User: How does a small helical binder grip a surface where a few greasy side chains sit among charged and polar ones? The target is a cytochrome c3 family protein from Shewanella, and the binder has 89 residues.

Target sequence: MMKYLKIRYLLLTFAIVLFSNGAAAAELGKTHKNAGIGCADCHGNRKPSEAAPMFACIQCHDTKKLADTTKDIEPTNPHQNRHNGTETNCNTCHHQHKPSENACIGCHERWEFKKLP

Starting binder: MKKLEKKIIEDYLPKSMSKKSRKWFLKLLIRYYLNQKGYHFGTPEYKKKEKEQKEKILLILLKFLKKYANKNLPQEEIFNKWRKYVEQQ

Predicted starting complex, target first:
Amino acid sequence: MMKYLKIRYLLLTFAIVLFSNGAAAAELGKTHKNAGIGCADCHGNRKPSEAAPMFACIQCHDTKKLADTTKDIEPTNPHQNRHNGTETNCNTCHHQHKPSENACIGCHERWEFKKLP
Amino acid sequence: MKKLEKKIIEDYLPKSMSKKSRKWFLKLLIRYYLNQKGYHFGTPEYKKKEKEQKEKILLILLKFLKKYANKNLPQEEIFNKWRKYVEQQ
């Protein structure tokens, strides 16, 4: 009984560690939650099924300052472009509840970015 | 301070927004101002600075919002005009 229980506990702890190591790269929603930012800070009084408005991101992430911070990223500045200047919708690439995605690559085949939080 | 905050919420934000949404939107305007001054929401420094400067920020907001009262502009447009106003301060 004691040996069997210890073996089950070890297997459960080992499985938890494996899932933690294989979990999706930190979703931005988890990062924000760990920083003390709640659901209403993005969604306001909107339904959870509705996307948060872009200005809810900008309250903390100014687009002009962000573009300046990333101006030297190769192959191109991801936060400044000829389509929208500095005002491309954040949700085009960045997601709170699923992995972020490179929306540029579909037209710009060589625009790979090492970091996409 | 409570009177000024209530005045802004009731009289100077779009009536198309619910009162809850106007309260939320006012919080976002304050957070943007402080973020541009180097005080980031979610930090202890932000909480302290917000307490110290809330009345000052509300007076700045009142001056700004008086330009757009009764125009019923969309939230995004008001926020973008606020961004430009803060940049000039």

Expert: It has to cover the nonpolar groups while giving their polar neighbors partners. Every structure here, and every gain, loss or tie, is a computed estimate rather than a measurement.

The binder's helices 2 and 4 meet the target's F55, I58 and Q59. Around these lie the target's acidic D41 and D62, basic R46 and K64, and polar N45. Each round mutates the working design, the best so far, and is compared with it.

User: Good or bad for binding: Q36N+F79M?

Expert: Bad, by a large predicted margin. On helix 2, N36 keeps a backbone hydrogen bond to the target's K65 but loses Q36's packing against D62. On helix 4, F79 covers the target's F55 and I58, whereas M79 reaches only F55. New contacts elsewhere don't compensate, and either mutation could be responsible.

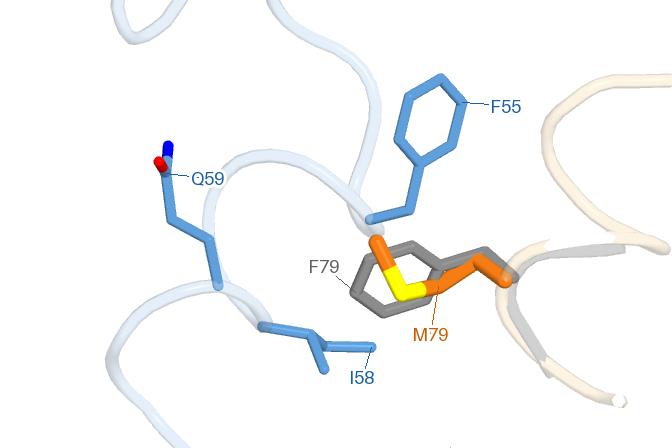
F79M beside the target's F55, I58 and Q59, with the old side chain gray, the new one orange and target residues blue. These views use one predicted model apiece and draw its polar contacts as dashes; the description keeps to bonds found in a majority of the models.

User: Does R83Y reduce the binder's affinity for the target?

Expert: Yes, predicted affinity drops sharply, and no reliable pose emerges. From helix 4, R83 packs against the target's I58, hydrogen-bonds to T63 and forms salt bridges with the target's D62 and E87. Tyrosine lacks the positive charge that probably anchors this acidic patch.

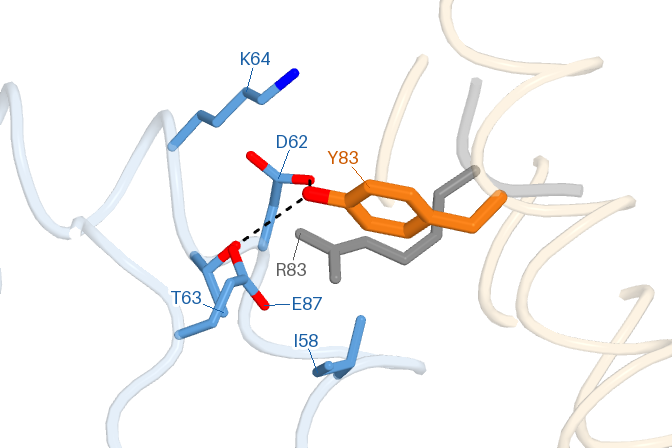
R83Y with the target's I58, D62, T63, K64 and E87.

User: Does L28S+F79V reduce binding to the target?

Expert: Yes, it greatly reduces modelled binding, leaving the pose uncertain. L28, on helix 2, rests against the target's F55, A56 and Q59, and F79 shares the job of covering F55. Shrinking both, and making one polar, plausibly strips too much from the hydrophobic center.

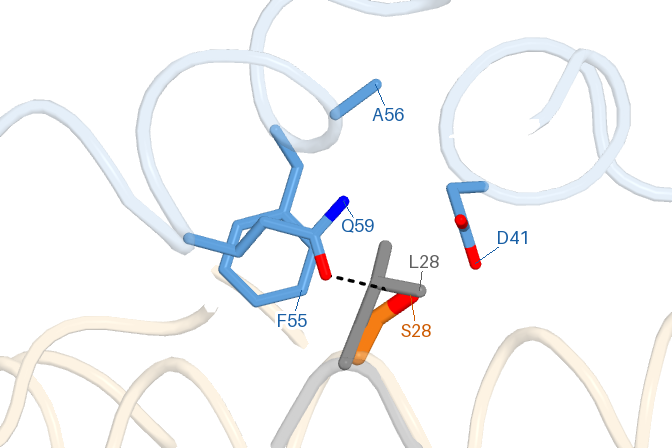
L28S near the target's D41, F55, A56 and Q59.

User: Might the F41Y variant be expected to bind the target more poorly?

Expert: No; binding should be similar. Either ring at this loop position leans on the target's I37, so the added hydroxyl seems to matter little. The working design keeps F41.

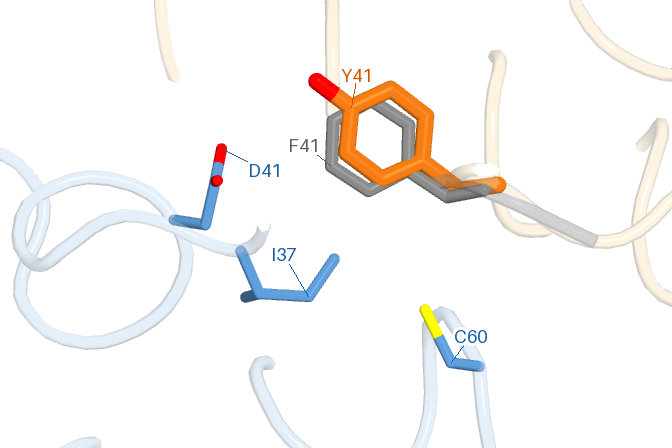
F41Y with the target's I37, D41 and C60.

User: Good or bad for binding: L13F?

Expert: Good, the predictions say, and F13 joins the working design. Neither side chain at this loop position steadily touches the target, and the only interface change is that binder L28 loses contact with the target's A56. The contacts don't explain the gain.

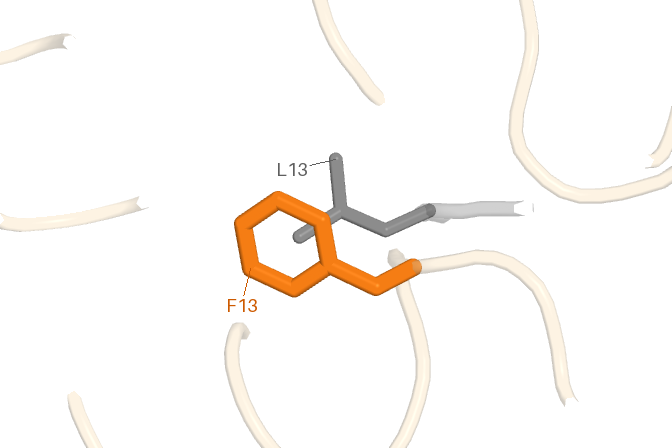
L13F, with no target residue near enough to draw.

User: Does S21D+Q75D reduce the binder's affinity?

Expert: No, computed affinity seems steady. On helix 2, D21 hydrogen-bonds to the target's N45 as serine does. On helix 4, D75 turns a hydrogen bond with the target's R46 into a salt bridge and still touches F55. Binder F79 also reaches the target's Q59, but with no net gain the pair is left out.

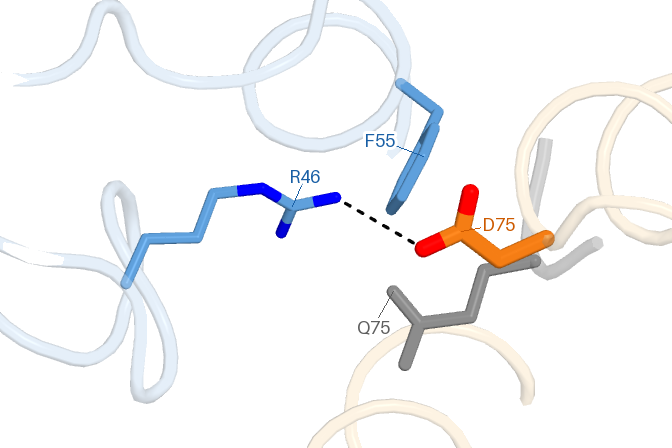
Q75D beside the target's R46 and F55.

User: Does Q36I+P74S reduce binding?

Expert: No, it increases predicted binding, and both mutations are carried forward. I36 keeps glutamine's packing against the target's D62 and its backbone bond to K65. Position 74, in a loop, has no stable target contact before or after. The contacts reveal no cause, and neither mutation can take the credit alone.

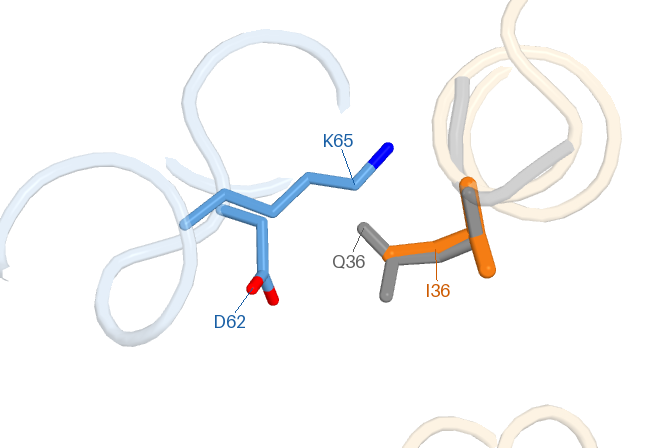
Q36I beside the target's D62 and K65.

User: Might W24P+E87Q be expected to bind more poorly?

Expert: Yes, much poorer binding is expected. W24, on helix 2, hydrogen-bonds to the backbone of the target's A40 and packs against G44 and F55. Proline does none of this, and binder S21 loses its bond to the target's N45. On helix 4, binder residue 87 trades a salt bridge with the target's K64 for a hydrogen bond to D62. Proline tends to disrupt helices, making it the likelier culprit, though the pair doesn't separate the effects.

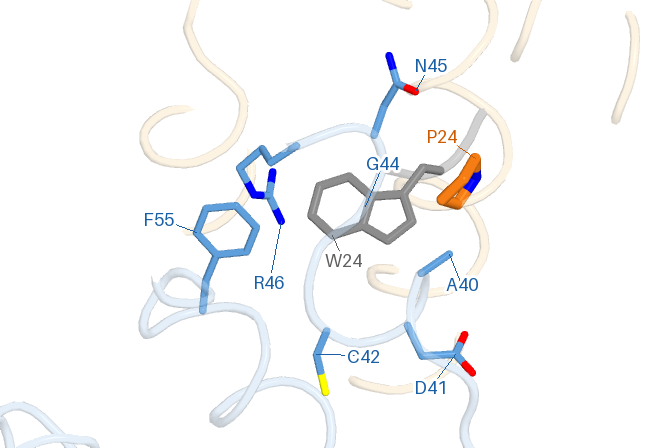
W24P near the target's A40, G44, N45 and F55.

User: Good or bad for binding: Q75D alone?

Expert: Neither good nor bad in the predictions, so Q75 stays. Aspartate again pairs with the target's R46 and touches F55. Stripping water from charged groups is costly, which may be why the salt bridge does no better than glutamine's hydrogen bond.

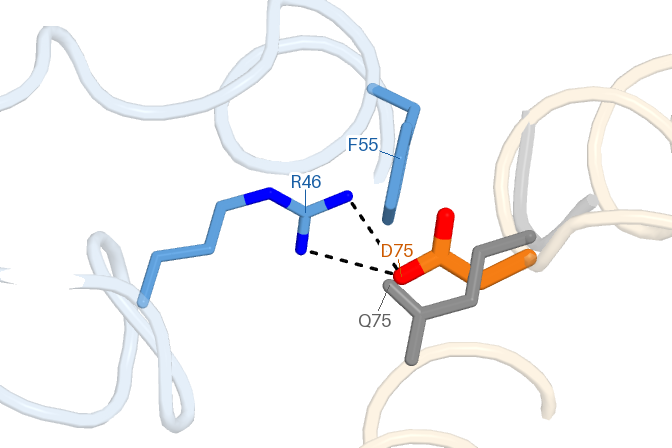
Q75D with the target's R46 and F55.

User: Does E87D reduce the binder's affinity?

Expert: No, modelled affinity seems unchanged. The shorter acid loses the salt bridge to the target's K64 and finds no lasting replacement, suggesting that this bridge contributes little. The binder keeps E87.

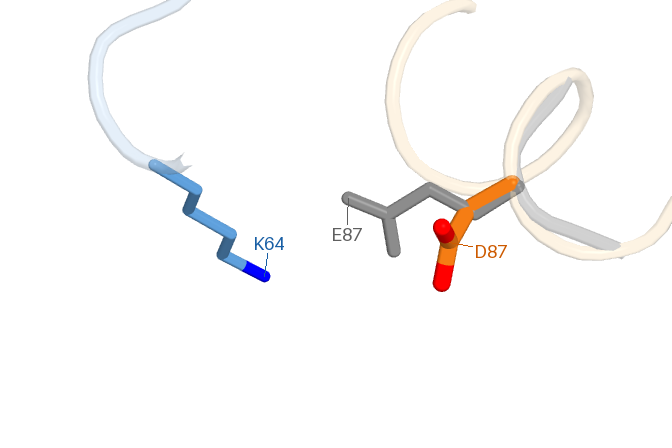
E87D near the target's K64.

User: Does L28D+Y32F reduce binding?

Expert: Yes, it reduces predicted binding severely, with no dependable pose. L28D puts a charge where leucine meets the target's F55 and Q59. One helical turn along, Y32 packs against the target's I58, Q59 and D62 and hydrogen-bonds to D62, presumably through the hydroxyl that phenylalanine lacks. Either change could be costly.

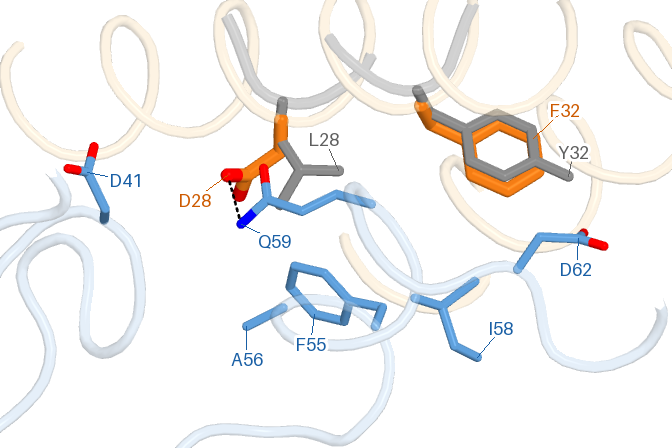
L28D+Y32F among the target's F55, I58, Q59 and D62.

User: Might I36A+F41Y be expected to bind more poorly?

Expert: Yes, poorer binding is expected. A36 retains the backbone bond to the target's K65 but no longer packs against D62. Y41 touches the target's C60 as well as I37, and binder K27 gains a salt bridge to the target's D41, yet the additions fall short. Since F41Y alone is neutral in an earlier design, suspicion falls on the lost bulk at 36.

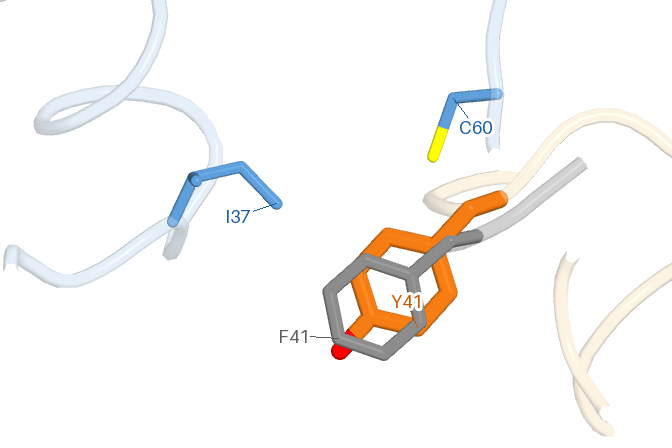
F41Y beside the target's I37 and C60.

User: Good or bad for binding: Q75R?

Expert: Bad, and the computed loss is large. Contact with the target's F55 survives, but the hydrogen bond to R46 gives way to positive charges sitting close together. Repulsion is the likely cause, consistent with glutamine and aspartate both being accepted here.

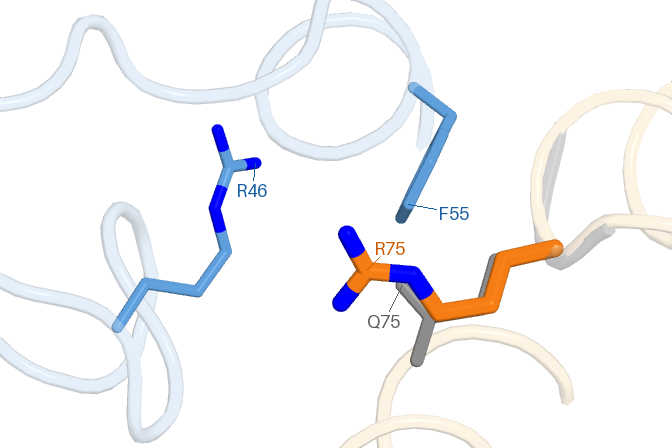
Q75R with the target's R46 and F55, the old binder laid onto the new pose.

User: Does E76Q reduce the binder's affinity?

Expert: No, predicted affinity seems steady. Acid and amide both rest against the target's F55 from helix 4, so shape probably matters more than charge. E76 remains.

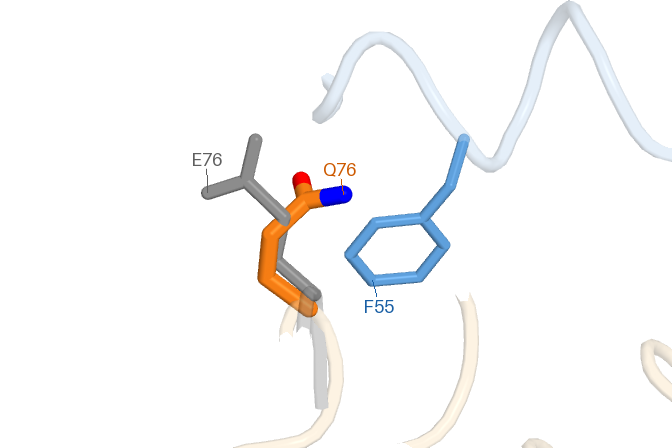
E76Q beside the target's F55.

User: Does F79R+E87D reduce binding?

Expert: Yes, it reduces modelled binding drastically, and no trustworthy pose is found. E87D alone is neutral in this same design, which points to F79R. Arginine replaces the ring covering the target's F55 and I58 with a charged group that is probably hard to bury there.

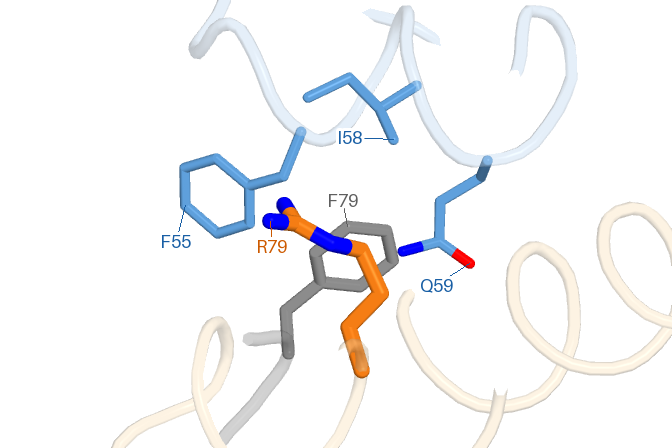
F79R near the target's F55, I58 and Q59.

User: Might Q75F be expected to bind more poorly?

Expert: Yes, it should bind less well. Phenylalanine touches the target's F55 but cannot hydrogen-bond to R46, and binder N35 loses a backbone bond to the target's K65. The penalty is smaller than with arginine, which fits R46 losing a partner without being repelled.

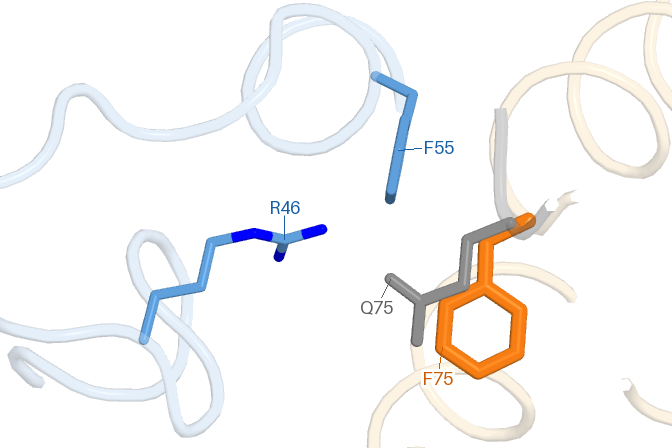
Q75F beside the target's R46 and F55.

User: Good or bad for binding: L28V?

Expert: Good, by prediction, so V28 enters the working design. Valine keeps leucine's contacts with the target's F55 and Q59. Binder Y32 gains a backbone-to-backbone hydrogen bond with Q59, and binder F41 reaches the target's C60. A smaller side chain that stays nonpolar, unlike serine or aspartate, may let helix 2 settle closer.

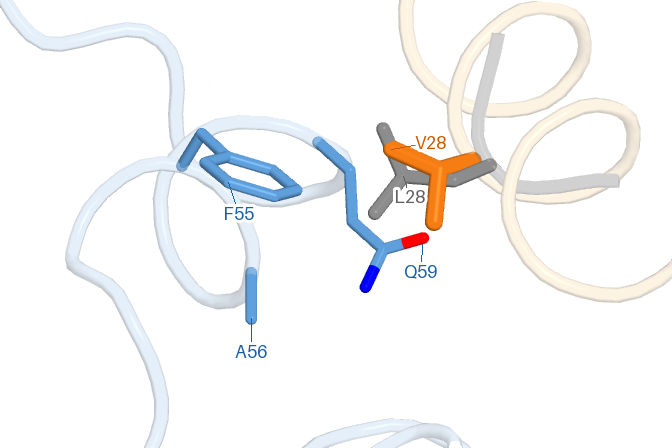
L28V with the target's F55, A56 and Q59.

User: Does N70D reduce the binder's affinity?

Expert: No, computed affinity seems about the same. This loop position has no persistent target contact as either amide or acid, and N70 is kept.

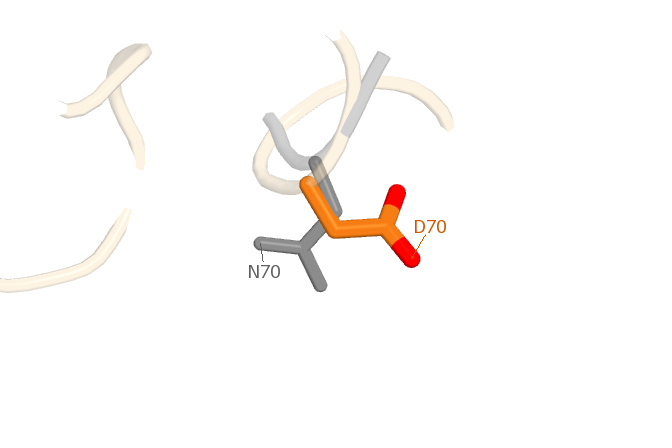
N70D, with no target residue close enough to show.

User: Does E87W reduce binding?

Expert: No, predicted binding holds. Tryptophan exchanges the salt bridge to the target's K64 for packing against D62, K64 and K65, while binder F41 loses contact with the target's C60. The trade appears even, so the binder retains E87.

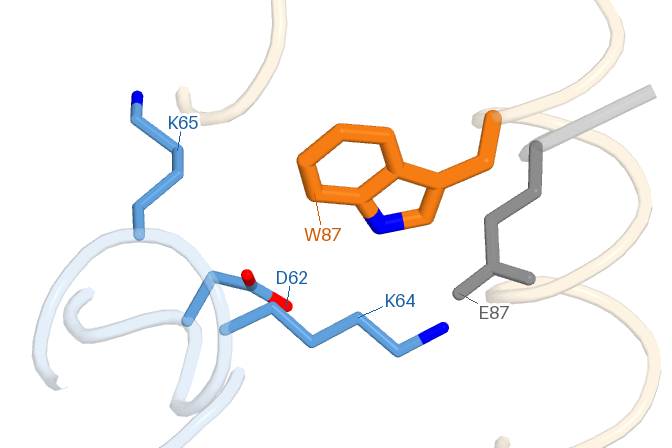
E87W beside the target's D62, K64 and K65.

User: Which design comes out best?

Expert: The one carrying L13F+L28V+Q36I+P74S. It is predicted to bind far better than the start, with a confidently modelled interface.

Final binder: MKKLEKKIIEDYFPKSMSKKSRKWFLKVLIRYYLNIKGYHFGTPEYKKKEKEQKEKILLILLKFLKKYANKNLSQEEIFNKWRKYVEQQ

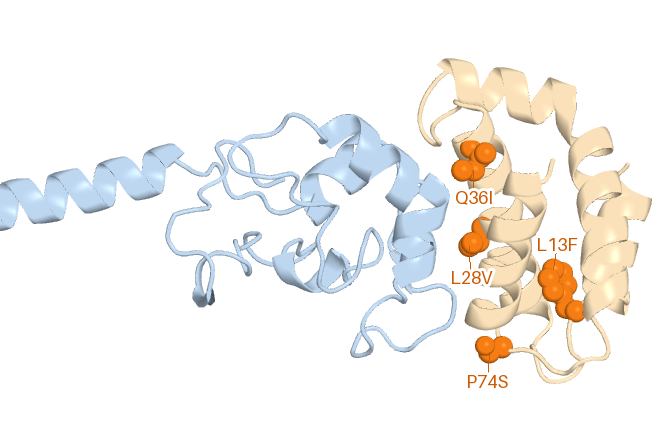
The whole final complex, with the target pale blue, the binder pale orange and the side chains that differ from the start as orange spheres.

User: What does this target want from a binder?

Expert: The predictions favor nonpolar cover over the target's F55 and I58, ringed by matching polar partners. On the binder, that means a compact hydrophobic residue at 28, with valine ahead of leucine, and a positive R83 facing the target's D62 and E87. Position 75 suits an amide or acid that can pair with the target's R46. They also favor keeping W24 and Y32, which combine packing with hydrogen bonds, the F79 ring, and enough bulk at 36 to reach the target's D62, though that evidence comes from paired mutations. F13 helps, and S74 accompanies a gain, for reasons the contacts leave open.

Binder positions 21, 41, 70, 76 and 87 tolerate the tested swaps in at least some designs, and a new salt bridge is no guarantee of a gain. The predictions disfavor arginine or phenylalanine at 75 and tyrosine at 83, and probably also proline at 24 and polar or charged residues at 28 and 79.